# Substitutions in a minibinder against a Micrococcaceae acyl-CoA thioesterase

The target is an acyl-CoA thioesterase from Micrococcaceae.

Target sequence: MTAPLTREYRAALGDVDAAGVIYFAAVFRWHEAGLSEWLIRDYEPLSHILAKGFGLPVVACSADYSDGIALDDLLQLTSRVSEIGTTSFVFETTITREGSPACSVRTKHVWTHRTDHDGFRSLPLPQGLRQSLEASNGSKGS

Starting binder: SMSYVELMKLMDELQELFVQLRMLAKKKDDDDDVKKEIIKVIKKMKKIQKKLEKGGYHVNFFKIIFKLLNS

Computed backbone of the complex, before any changes:
């Protein structure tokens, strides 16, 4: 079993609007950074995956904004695998400020490979990736 | 699926509407004209939400709106 990936991040000038409140889209960037770090820790870097012609495109996303985030807020971002399918998995990031929930983001990713037509086809998760996903505590025996 | 450019455009529109909503929330809350404008902005935000949903993005911002309007 591997622990959830936890990162601390201080909301910065590039994340906020003129009033010092975060852009709605900033949480997507933080979430994507979390997936990249998780892949480095628990499987292989996304750049290596892409170089082999594979991909992990997002096919569904949900985001729940429950409290405001402002410039200089110190955030805890906790990311985990929450669902595992045959060709897909769900990655989830929860964002807290001083222990209080502020936002959550979930993305469903499908394992794909390039086709001859500049597209991608879905494939079963490779065994190594499935093993890494299953080792994440968020995927426990559902 | 929604392109990155389309997603960012919709998120920027949503942000602009939320800025308008924050400005309205600072005004006198028993003013009928302010209340009508708040409802108008929320309806526009819901239209953006529906466009995002068609692209596979299920964005729920109503809890933060509720907190804003009741603070």

All structures and outcomes here are computed predictions, with no experimental measurements behind them.

## Step 1: N60R and I64L

With the starting binder as the baseline, N60R plus I64L raises predicted affinity. Binder Arg60 keeps the backbone hydrogen bonds to target Ala63 and Tyr65 and adds a salt bridge to target Asp64, despite the target's positive Arg106 nearby. Leu64, in the binder's third helix, gains packing against target Phe24 and a backbone bond to Tyr65. Either substitution could be responsible, and both enter the running best.

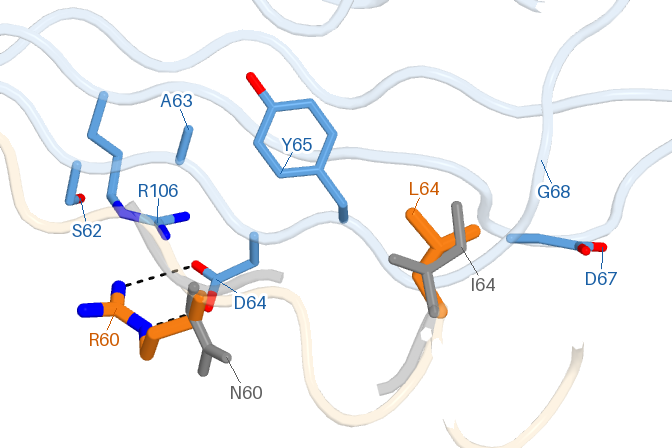
I64L and N60R, with old side chains in gray, new ones in orange and target residues, including Asp64, Tyr65 and Arg106, in blue. These views use one predicted model apiece and draw its polar contacts as dashes; the description keeps to bonds found in a majority of the models.

## Step 2: H58K and V59R

The H58K/V59R variant's predicted affinity, compared with that of the running best, is far lower. In the binder's strand, His58 pairs with the target backbone and Val59 rests against target Tyr65. The variant cannot be placed reliably, but forcing a charge into valine's hydrophobic contact is a plausible problem.

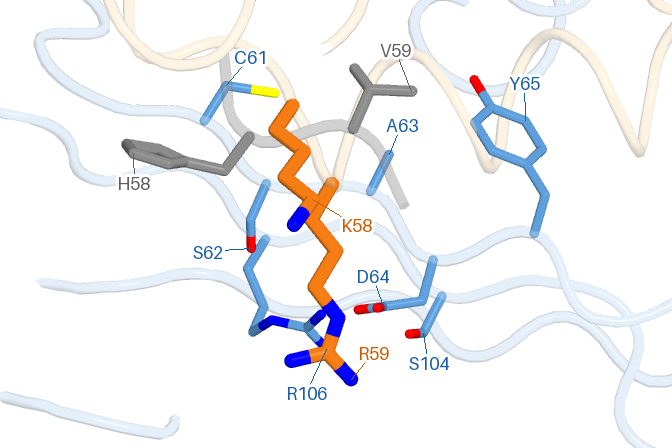
H58K and V59R laid onto the earlier design's pose, beside target Cys61, Ser62, Ala63 and Tyr65.

## Step 3: H58L and R60Q

Once H58L and R60Q are made, the modelled interaction is undermined. Both binder positions keep their backbone hydrogen bonds, but Gln60 merely leans on target Asp64, with no salt bridge or hydrogen bond to it. That may be the cost, or leucine may be a poor neighbour for the target's polar Ser62.

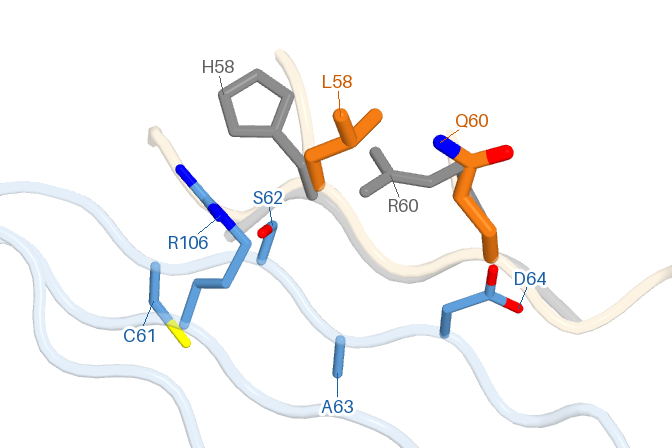
R60Q and H58L near target Ser62, Asp64 and Arg106.

## Step 4: R60Y and L64K

Carrying R60Y and L64K, the binder is predicted to interact far more weakly than the running best. No dependable pose emerges. Tyrosine removes the charge facing target Asp64, while lysine brings one to where binder Leu64 meets the rings of target Phe24 and Tyr65. Either could hurt.

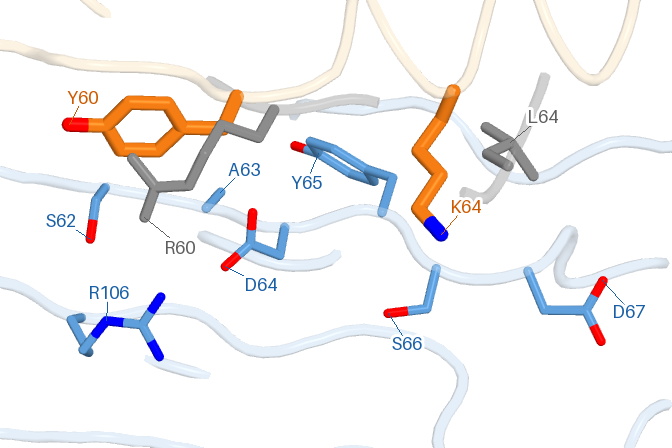
R60Y and L64K with target Asp64, Tyr65 and Asp67.

## Step 5: L14M and F18Y

Against the running best, L14M plus F18Y lowers predicted affinity. Both positions, in the binder's first helix, still touch target Phe24, and Tyr18 also reaches target Val21. Binder Val59 and Phe61 gain packing too, so the contacts do not explain the decline.

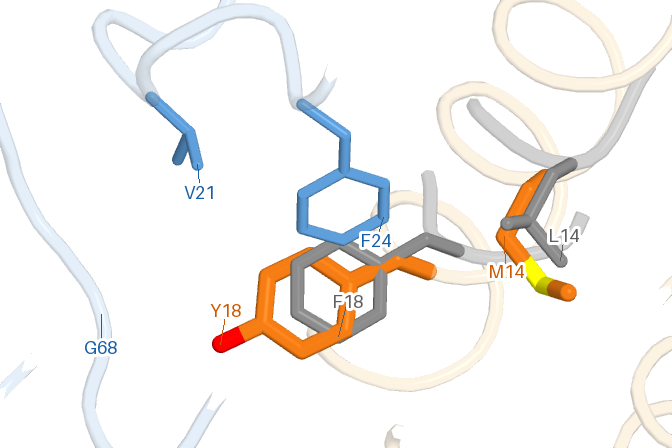
F18Y and L14M beside target Val21 and Phe24.

## Step 6: Q15W, R22I, R60K and L64Y

The Q15W/R22I/R60K/L64Y variant's computed affinity is far below that of the running best, and its placement is uncertain. Binder Gln15 hydrogen-bonds to target Asp17 and the backbone of Ile22 and Phe24, a network that bulky tryptophan probably cannot reproduce. The other substitutions alter the partners of target Val21, Asp64 and Tyr65, so the blame cannot be assigned.

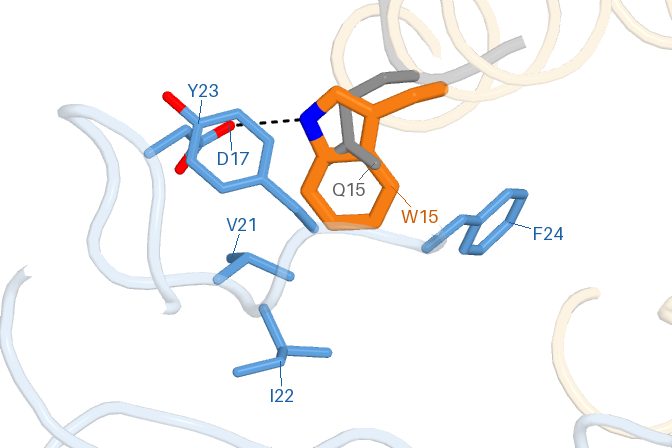
Q15W among target Asp17, Ile22, Tyr23 and Phe24.

## Step 7: M11L, Q15N, F18W and H58K

Once M11L, Q15N, F18W and H58K are made, the predicted interaction is strengthened. Binder Leu11 holds target Ala25 and Phe28 but lets go of Phe24. The shorter Asn15 keeps its hydrogen bond to the target's Phe24 backbone while losing those to Asp17 and Ile22. Binder Trp18 still covers target Phe24, and Lys58 preserves the strand pairing.

Tryptophan's broader ring may help, though the contacts offer no clear explanation. All four are carried forward, and the presence of H58K here points toward V59R as the trouble in step 2.

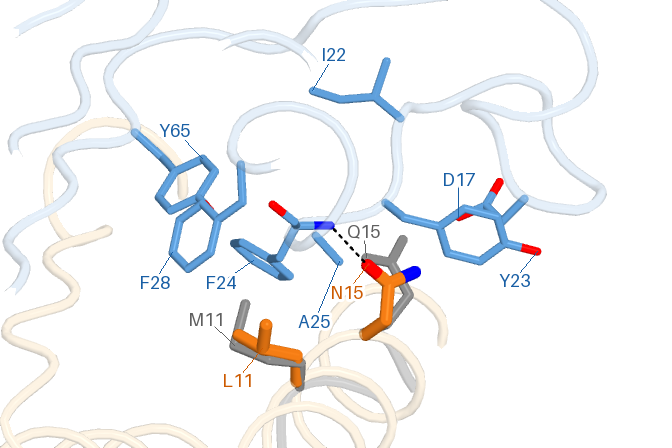
Q15N and M11L with target Tyr23, Phe24, Ala25 and Phe28.

## Step 8: N15Q, W18H, R22Q and Y57D

Carrying N15Q, W18H, R22Q and Y57D, the binder forms a far weaker modelled interaction than the running best. Without a trustworthy pose, the suspects come from the old contacts. Binder Arg22 loses the charge that pairs with target Asp17, the ring against target Phe24 shrinks, and an acid replaces binder Tyr57 beside target Phe28 and Cys61.

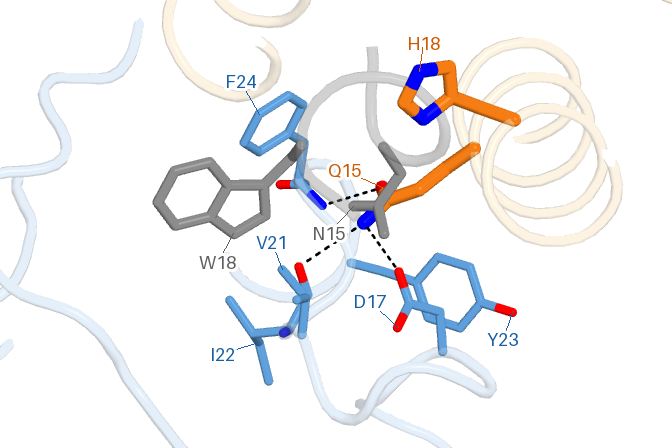
N15Q and W18H near target Asp17, Tyr23 and Phe24.

## Step 9: W18Y and L64Y

With the running best as the baseline, W18Y plus L64Y sharply lowers expected affinity. Binder Tyr18 still meets target Phe24, and Tyr64 keeps leucine's partners while adding target Gly68. No lost contact accounts for the drop, although both tyrosines bring a hydroxyl toward a hydrophobic patch.

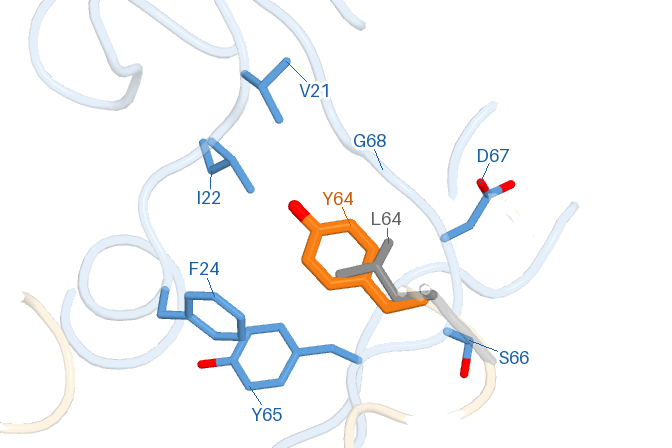
L64Y beside target Phe24, Tyr65, Asp67 and Gly68.

## Step 10: L7F and F61I

The L7F/F61I variant's predicted affinity is higher than that of the running best. Binder Leu7 has no consistent partner, whereas Phe7 reaches target Phe28 and Cys61. In the loop after the binder's strand, Ile61 settles against target Phe24 and Tyr65, which phenylalanine only grazes.

Binder Tyr4, Met8 and Leu11 also gain packing, on target Val58, Phe28 and Phe24 respectively. Fuller hydrophobic coverage is the likely benefit, and both substitutions join the running best.

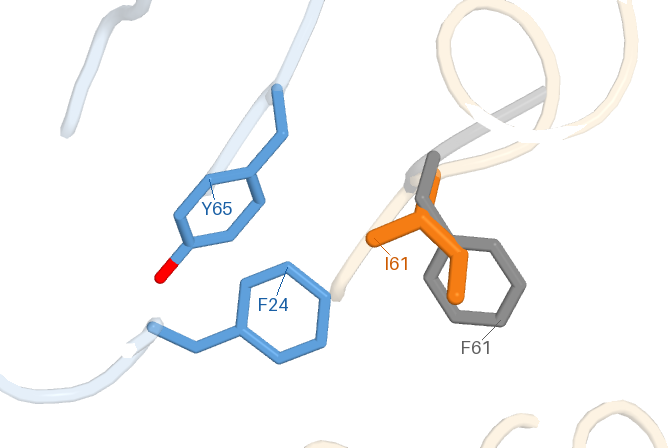
F61I with target Phe24 and Tyr65.

## Step 11: L11F and K58V

Once L11F and K58V are made, the computed interaction is severely undermined. Binder Leu11 spans target Phe24, Ala25 and Phe28, but Phe11 retains only Phe28, and binder Tyr4, Phe7 and Met8 lose packing as well. Binder Val58 keeps the strand bonds. The larger ring may unsettle the first helix, though valine could contribute.

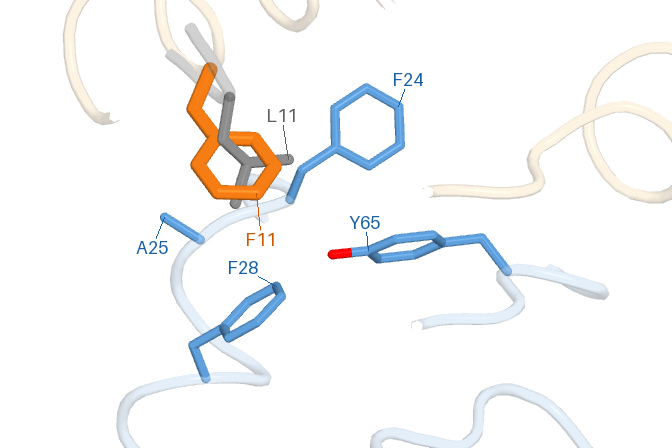
L11F facing target Phe24, Ala25 and Phe28.

## Step 12: N15I and K67I

Carrying N15I and K67I, the binder is expected to hold the target far more weakly than the running best does. No reliable complex results. Isoleucine's side chain can replace neither binder Asn15's hydrogen bond to the target's Phe24 backbone nor binder Lys67's links to target Ser66 and Asp67, so lost polar anchoring is a reasonable guess.

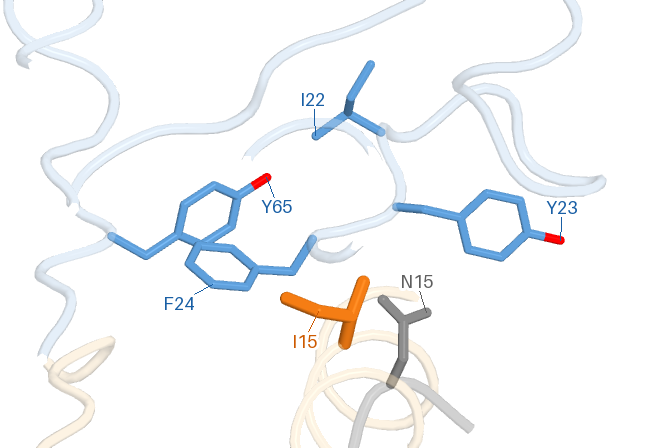
N15I near target Ile22, Tyr23 and Phe24.

## Step 13: N15F and I61Q

Relative to the running best, N15F plus I61Q greatly lowers predicted affinity and leaves the pose unresolved. Both substitutions seem mismatched: binder position 15 trades a hydrogen-bonding amide for a large ring, while position 61 presents a polar amide to target Phe24 and Tyr65.

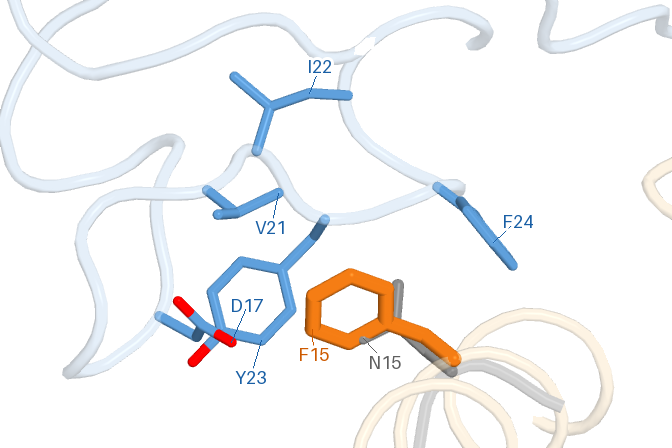
N15F beside target Asp17, Tyr23 and Phe24.

## Step 14: Y4N, F7M, L11F and D12F

The Y4N/F7M/L11F/D12F variant's modelled affinity is far lower than that of the running best. Binder Asn4 loses target Glu32 and Val58, and Met7 loses target Phe28 and Cys61. Binder Phe11 keeps leucine's partners this time, while Phe12 only brushes target Tyr23. Disengagement at the start of the first helix probably matters most.

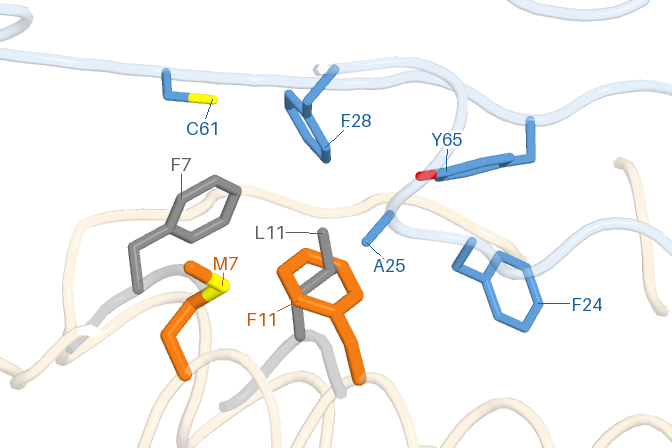
L11F and F7M with target Phe24, Phe28 and Cys61.

## Step 15: Y4F and D12Y

Once Y4F and D12Y are made, the predicted interaction is weakened. Lacking the hydroxyl, binder Phe4 cannot hydrogen-bond to target Glu32, and it also leaves target Val58. Binder Met8 and Tyr57 lose some packing. Position 12 hardly engages the target in either form, which makes Y4F the likelier cause.

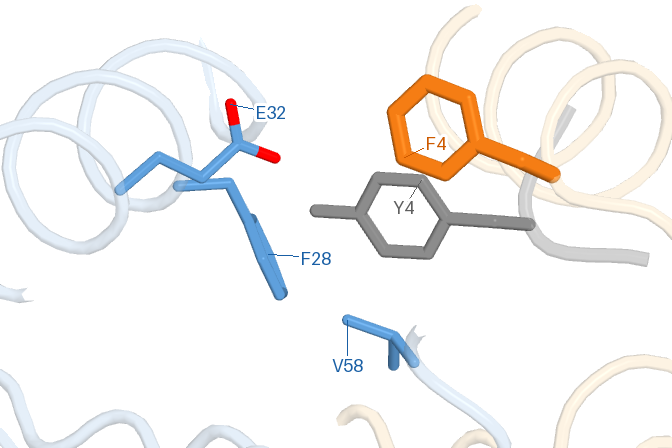
Y4F near target Phe28, Glu32 and Val58.

## Step 16: F7Y and K67D

Carrying F7Y and K67D, the binder forms a much weaker computed interaction than the running best. Binder Tyr7 keeps phenylalanine's partners, but position 67 loses its salt bridge to target Asp67 and its hydrogen bond to the Ser66 backbone. The bond from binder Gly56 to target Cys61 also disappears. Repulsion between the two aspartates is a plausible contributor.

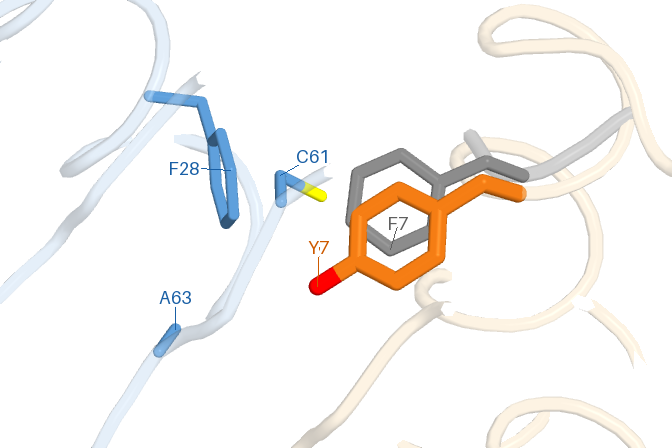
F7Y beside target Phe28, Cys61 and Ala63.

## Step 17: M8N, R22K, K58I and K67E

With the running best as the baseline, M8N, R22K, K58I and K67E together lower predicted affinity steeply. Binder Asn8 loses target Phe28, while Lys22 and Glu67 lack the salt bridges to target Asp17 and Asp67. Binder Ile58 maintains the backbone pairing, which apparently cannot make up for those losses.

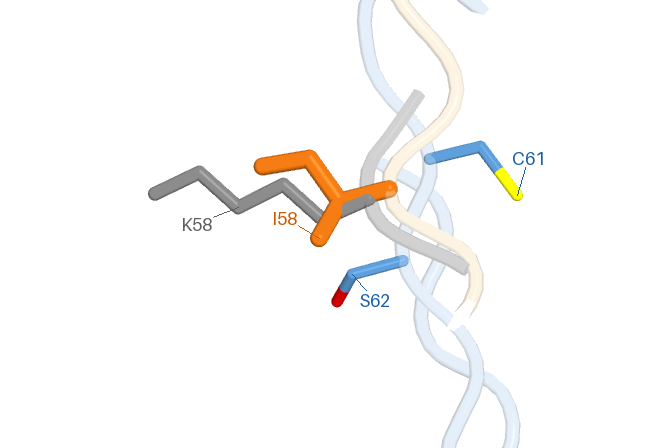
K58I with target Cys61 and Ser62.

## Step 18: N15Q, W18H, L24A and R60N

The N15Q/W18H/L24A/R60N variant's expected affinity is far below that of the running best. Binder Gln15 gains a hydrogen bond to target Asp17, His18 still touches target Phe24, and Asn60 swaps the salt bridge with target Asp64 for a hydrogen bond. Binder position 24 stays off the interface. These contacts explain little, although the smaller, more polar histidine may cover Phe24 poorly.

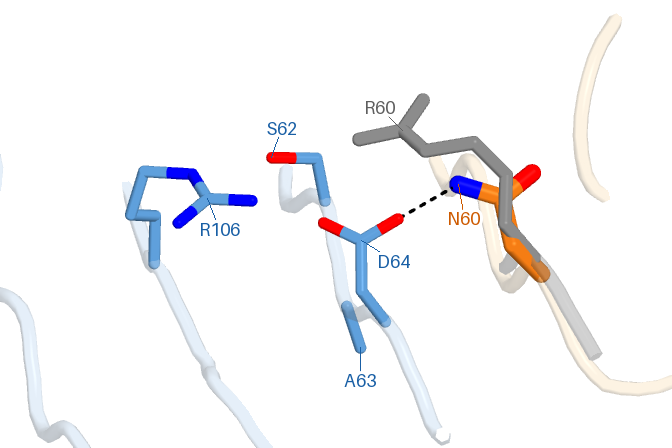
R60N near target Ser62, Asp64 and Arg106.

## Step 19: D32G and R60N

Once D32G and R60N are made, the predicted interaction is preserved roughly as in the running best. Position 32, in the binder's second helix, has no lasting target contact. Binder Asn60 keeps the backbone pairing and hydrogen-bonds to target Asp64, perhaps offsetting the lost salt bridge by avoiding repulsion from target Arg106. This suggests that R60N alone does not explain step 18. Neither substitution is kept.

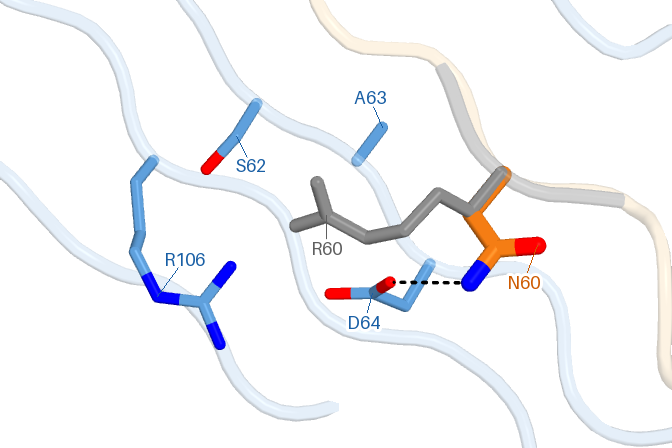
R60N beside target Ala63, Asp64 and Arg106.

## What this target wants from a binder

The overall best is the design from step 10. It carries L7F, M11L, Q15N, F18W, H58K, N60R, F61I and I64L, and is predicted to bind far better than the starting binder, with a confidently modelled interface.

Final binder: SMSYVEFMKLLDELNELWVQLRMLAKKKDDDDDVKKEIIKVIKKMKKIQKKLEKGGYKVRIFKLIFKLLNS

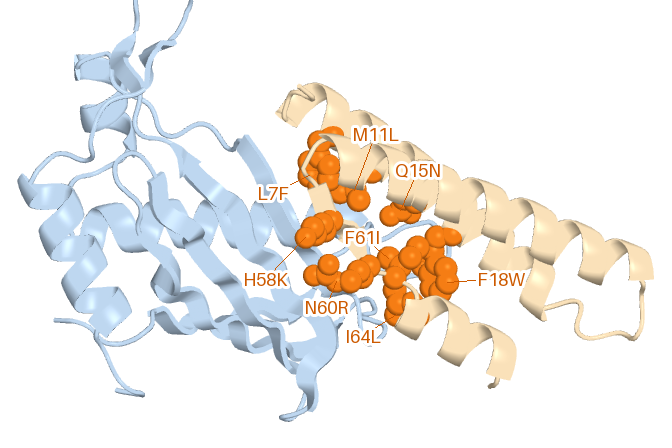
The final complex, with the target in pale blue, the binder in pale orange and side chains that differ from the start as orange spheres.

The predictions favor hydrophobic coverage of target Phe24, Phe28 and Tyr65. The binder supplies it with aromatic rings at 7 and 18 and nonaromatic hydrophobic side chains at 8, 11, 14, 59, 61 and 64. Alongside, the backbone of binder residues 56, 58 and 60 pairs with the target strand from Cys61 to Tyr65, supported by packing from binder Tyr57.

Around that core, they favor specific polar partners on the binder: Tyr4 for target Glu32, a small amide at 15 for the target's Phe24 backbone, Arg22 for target Asp17 and Lys67 for target Asp67. Either arginine or asparagine at 60 appears to suit target Asp64.

They disfavor hydrophobic residues at binder position 15, acids at 67, charges at 57, 59 or 64, histidine or tyrosine at 18, and aromatic rings at 11 or 64. Because every step combines substitutions, these preferences are inferences rather than isolated effects.